# Side-chain swaps in a minibinder for D-dopachrome decarboxylase

The target is mouse D-dopachrome decarboxylase.

Target sequence: PFVELETNLPASRIPAGLENRLCAATATILDKPEDRVSVTIRPGMTLLMNKSTEPCAHLLVSSIGVVGTAEQNRTHSASFFKFLTEELSLDQDRIVIRFFPLEAWQIGKKGTVMTFL

Starting binder sequence: SLREAQHAVTRSPAFQGLKKAIRDNLRKLESGEATLEDVEEAIGSAIAEAGRRDPAHADDFRRFRREIGRVVRTREDMLRVLRSTLDIADAA

Every structure and binding outcome here is a computed prediction, not a measurement.

## Q16S/A92F

What's the likely effect of Q16S/A92F? Likely no real change in binding, so the starting design remains the baseline. At the binder's C-terminus, Phe92 keeps alanine's backbone hydrogen bonds to target Ser63 and Ile64 and its contact with Phe2, but trades packing against Ile64 for Ile107, Lys109 and Met114. Binder Ser16 loses glutamine's glancing contacts, and binder Asp90 loses its hydrogen bond to target Arg36. Gains and losses may cancel.

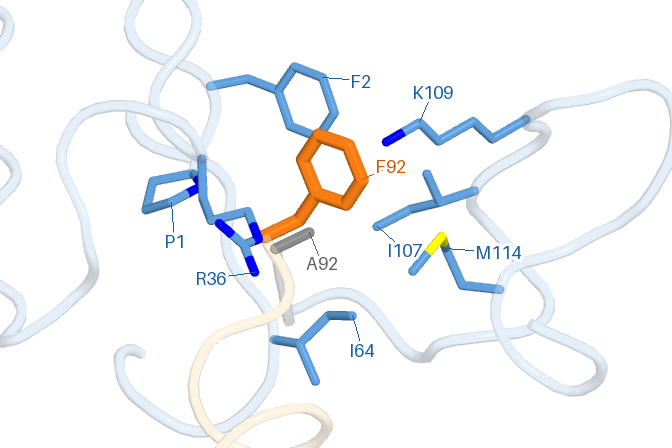
A92F, with the old side chain gray, the new one orange, and target residues including Phe2, Ile107 and Met114 blue. The close-ups each come from a single predicted structure, whose polar contacts are dashed; some don't hold up in repeat predictions, and the text doesn't count them.

## T10I

How should T10I rank against the baseline? Slightly above it in predicted binding, and the swap is carried forward. Binder Thr10 only grazes target Gly65, while isoleucine also brushes Ile64. A little extra nonpolar contact may explain the small gain.

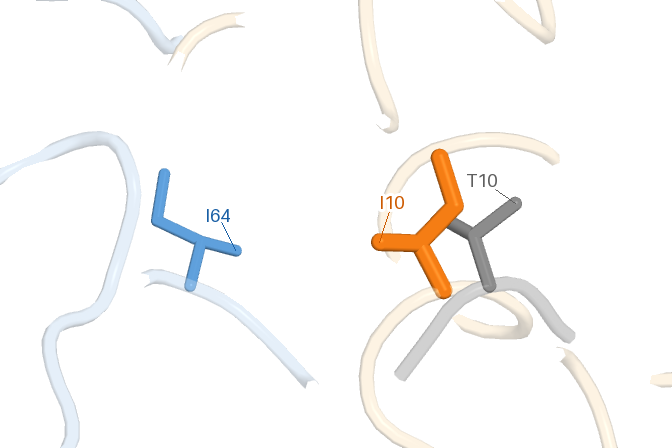
T10I beside target Ile64.

## H7L/A92V

True or false: H7L/A92V would cost some binding. False; predicted binding is about the same, and the baseline stays. Binder Leu7 still rests against target Thr115 but cannot make histidine's hydrogen bond to that residue's backbone. Binder Val92 adds packing with target Pro1, Phe2 and Ile107, which may compensate.

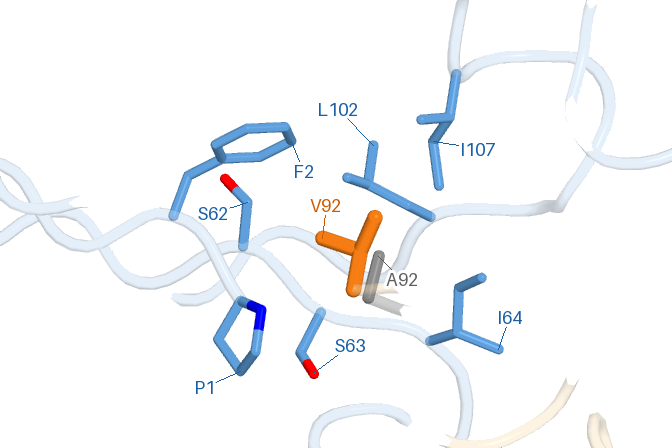
A92V among target residues including Pro1, Phe2, Ile64 and Ile107.

## R23K/I43M

Does R23K/I43M improve complementarity at the interface? No, predicted binding worsens, and both swaps are dropped. In the baseline, binder Arg23 forms a salt bridge with target Asp31, while binder Ile43 has no lasting target contact. Lysine keeps the charge but lacks arginine's broad hydrogen-bonding group. The candidate cannot be placed reliably on the target, and either swap could be responsible.

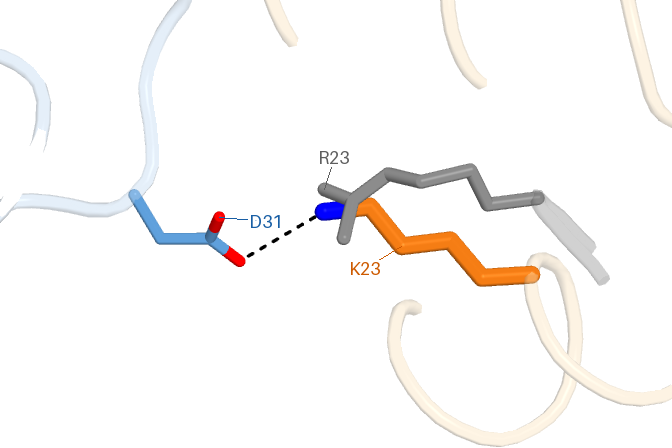
R23K beside target Asp31.

## I88M

What is I88M likely to do? Likely weaken binding, so isoleucine stays. Binder Ile88 sits in helix 5 without consistently touching the target, yet methionine leaves the modelled docking uncertain. The interface contacts do not explain this loss.

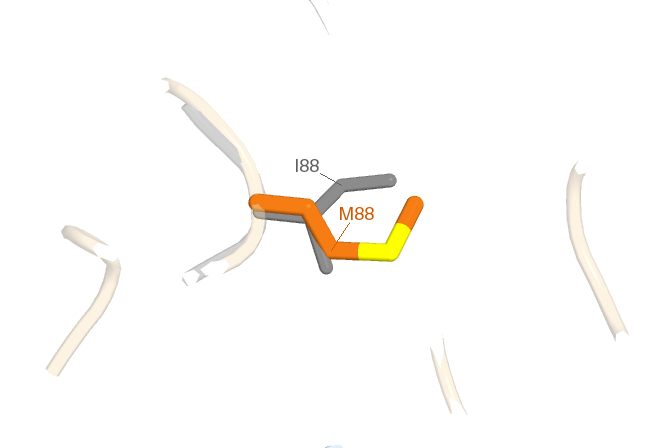
I88M, with no target residue near enough to draw.

## R11P/A92F

Where should R11P/A92F rank in binding the target? Below the baseline, by prediction, and it is set aside. Binder Arg11, in helix 1, lies against target Glu103 and forms a salt bridge with it; the candidate has no dependable bound arrangement. Proline removes the charge and may distort the helix, though its effect is not isolated from that of A92F.

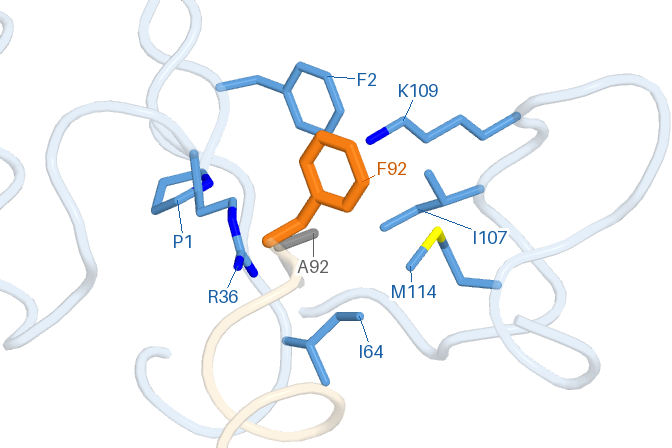
A92F with target residues including Phe2, Ile64 and Ile107.

## H7N

True or false: H7N would weaken the binder's hold. True, binding is predicted to fall, so histidine stays. Binder His7 both packs against target Thr115 and hydrogen-bonds to its backbone. The shorter asparagine may be unable to supply the packing that histidine and leucine offer, but the modelled complex is too uncertain to show this.

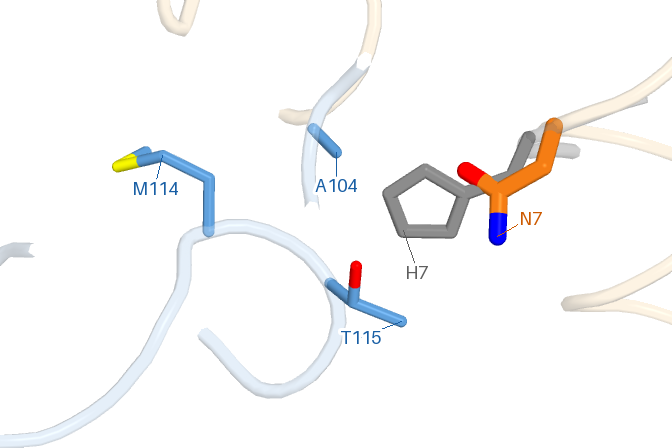
H7N near target Ala104, Met114 and Thr115.

## I10S/A92W

Does I10S/A92W improve the fit to the target? No, predicted binding is essentially unchanged, and the baseline stands. Binder Trp92 keeps the terminal backbone hydrogen bonds and spreads its ring against target Phe2, Arg36, Val37, Ser38 and Met114. Meanwhile, binder Ser10 no longer reaches target Ile64, and binder Asp90 loses its bond to target Arg36. These losses may offset the added packing.

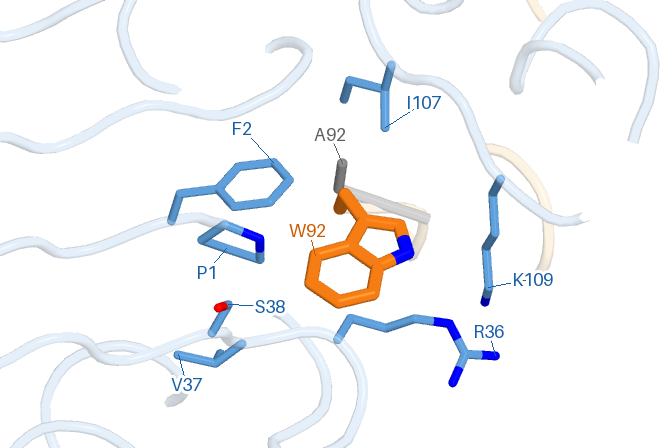
A92W among target residues including Phe2, Arg36, Val37 and Ser38.

## R11M/A91Q

What's the likely effect of R11M/A91Q? Likely a large gain in binding, and both swaps join the baseline. Binder Met11 gives up the salt bridge to target Glu103 but still packs against it. In the binder's tail, Gln91 keeps alanine's contact with target Met114 and adds a hydrogen bond to its backbone, a job suited to a long side chain ending in an amide. Binder Ala92 now touches target Met114 too, and binder Arg3 bonds to the backbone of target Thr115. Better anchoring of the tail is plausible, but neither swap can be credited alone.

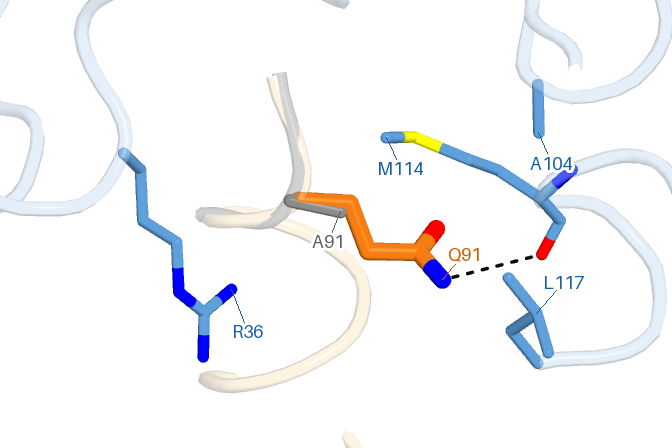
A91Q near target Arg36, Ala104, Met114 and Leu117.

## G17A

How should G17A rank against this baseline? Above it in predicted binding, so the swap is kept. Neither glycine nor alanine at binder position 17 makes a persistent target contact. Alanine favors helical structure more than glycine does, so it may steady helix 2, which presents binder Lys19 and Arg23 to target Asp31.

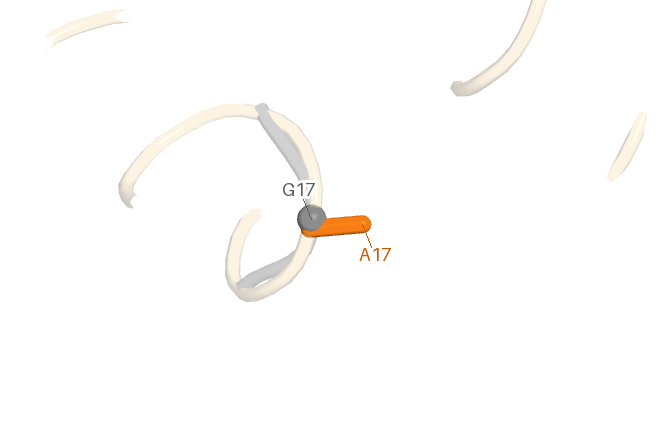
G17A, with no target residue close enough to show.

## K19Y/D90E

True or false: K19Y/D90E would sacrifice some binding. True, the predicted loss is large, and the candidate is dropped. In the baseline, binder Lys19 hydrogen-bonds to the backbone of target Asp31, while binder Asp90 sits against target Pro33 and bonds through its own backbone to Arg36. No trustworthy arrangement emerges after the swaps. Losing lysine's flexible amine or lengthening the acid could each upset the fit to this target loop.

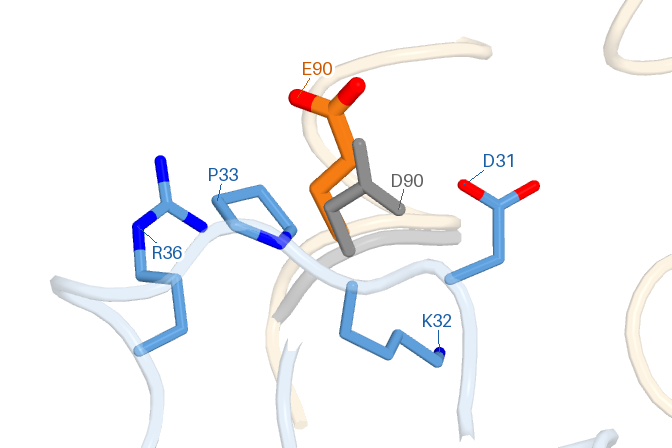
D90E near target Asp31, Lys32, Pro33 and Arg36.

## M11H

Does M11H make the interface more complementary? No, modelled binding worsens, and methionine stays. Both side chains at binder position 11 pack against target Glu103, so the contacts do not explain the difference. Perhaps the compact, polar imidazole covers this surface less well than methionine.

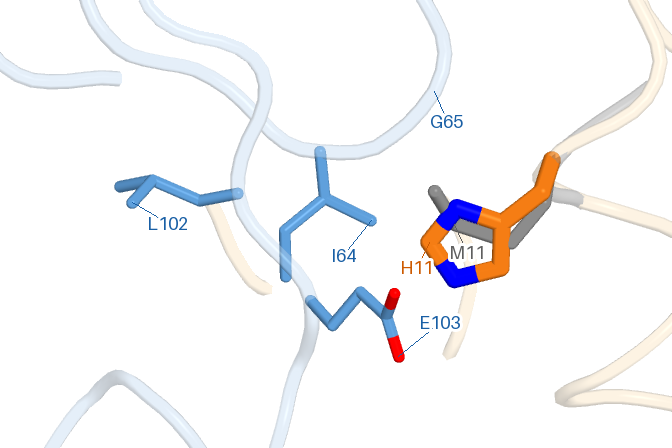
M11H near target Ile64, Gly65, Leu102 and Glu103.

## D90R

What effect is expected from D90R? Likely a large loss in binding, so aspartate remains. Binder Asp90 contacts target Pro33 and Arg36, whereas the arginine candidate finds no convincing placement. A long, positive side chain may be crowded here, or repelled by target Lys32 and Arg36. Charge may not be the whole story, since the candidate containing D90E also fares poorly.

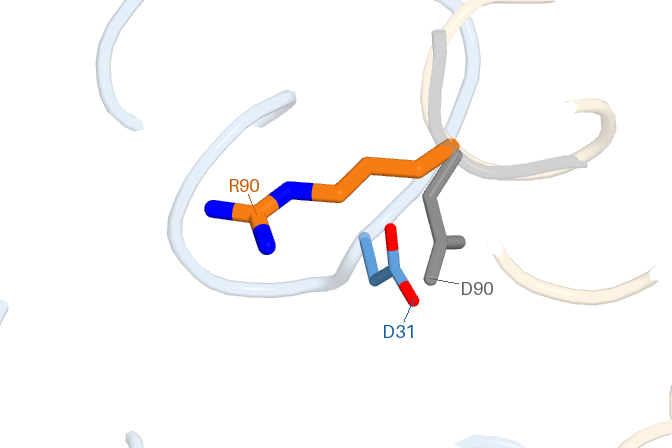
D90R near target Asp31, with the old binder laid onto the new pose.

## M11Y

Where should M11Y rank in binding the target? Level with the baseline in the prediction, so methionine is retained. Binder Tyr11 keeps the contact with target Glu103, reaches Ile64 and hydrogen-bonds to the backbone of Ala104. However, binder Ile10 loses its own packing against target Ile64, so the new contacts may partly replace an existing one.

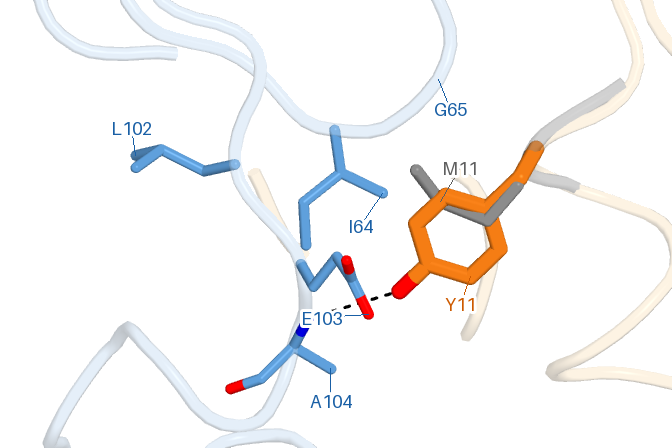
M11Y with target residues including Ile64, Glu103 and Ala104.

## P13Y/R23Y

True or false: P13Y/R23Y would cost the binder some affinity. True, predicted binding drops sharply, and neither swap is kept. Binder Pro13 rests on target Thr69, whereas tyrosine only skims Thr69 and Gln72. Binder Tyr23, being uncharged, loses the salt bridge to target Asp31 and finds no stable replacement. Helix 2 thus loosens at two points, and their shares of the loss cannot be separated.

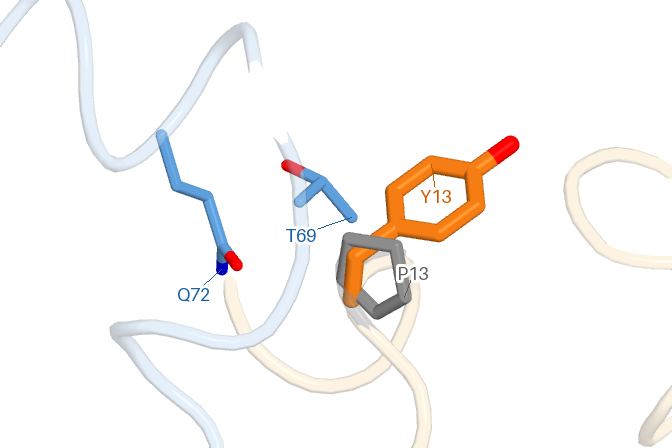
P13Y beside target Thr69 and Gln72.

## K19D

Does K19D improve complementarity with the target? No, predicted binding is far worse, and lysine stays. Aspartate cannot donate the hydrogen bond that binder Lys19 makes to the backbone of target Asp31, and it brings negative charge toward that acidic residue. Repulsion is a reasonable inference, although the candidate's position on the target is unresolved.

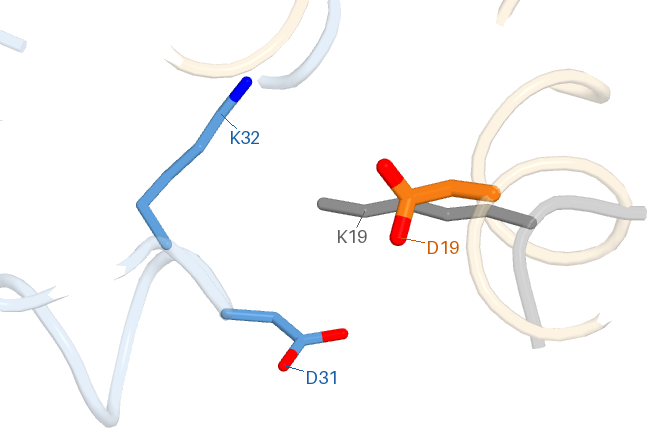
K19D near target Asp31 and Lys32.

## The best design and what the target favors

The best design carries T10I/R11M/G17A/A91Q. It is predicted to bind far better than the start, with moderate confidence in its modelled interface.

Final binder sequence: SLREAQHAVIMSPAFQALKKAIRDNLRKLESGEATLEDVEEAIGSAIAEAGRRDPAHADDFRRFRREIGRVVRTREDMLRVLRSTLDIADQA

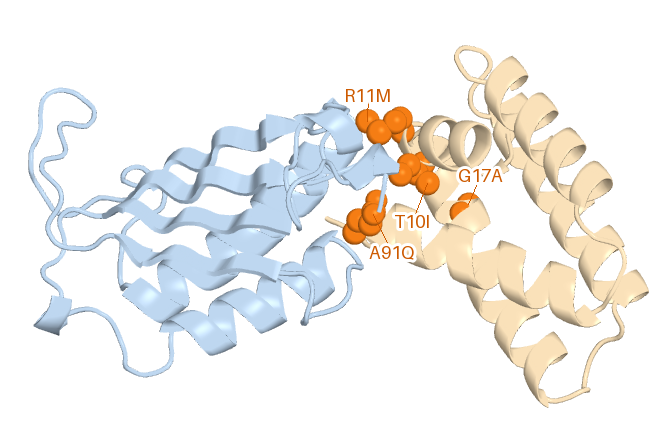
The final complex, with the target pale blue, the binder pale orange, and side chains that differ from the start as orange spheres.

In the binder's helix 1, the predictions favor His7 for packing and hydrogen bonding at target Thr115, and mildly favor nonpolar Ile10 beside target Ile64. Binder position 11 suits methionine or tyrosine against target Glu103 and needs no salt bridge. In helix 2, they favor helix-forming Ala17, along with keeping Pro13 against target Thr69 and the binder's positive Lys19 and Arg23 facing target Asp31.

At the binder's C-terminal end, the favored combination is a short, acidic Asp90, a Gln91 that can bond to the backbone of target Met114, and a last residue whose backbone pairs with target Ser63 and Ile64. Alanine suffices there, as no candidate with a larger side chain improves, though each carries a second swap.

The predictions argue most clearly against reversing the charge at binder positions 19 or 90. They also disfavor H7N, M11H, I88M and the paired tyrosines of P13Y/R23Y.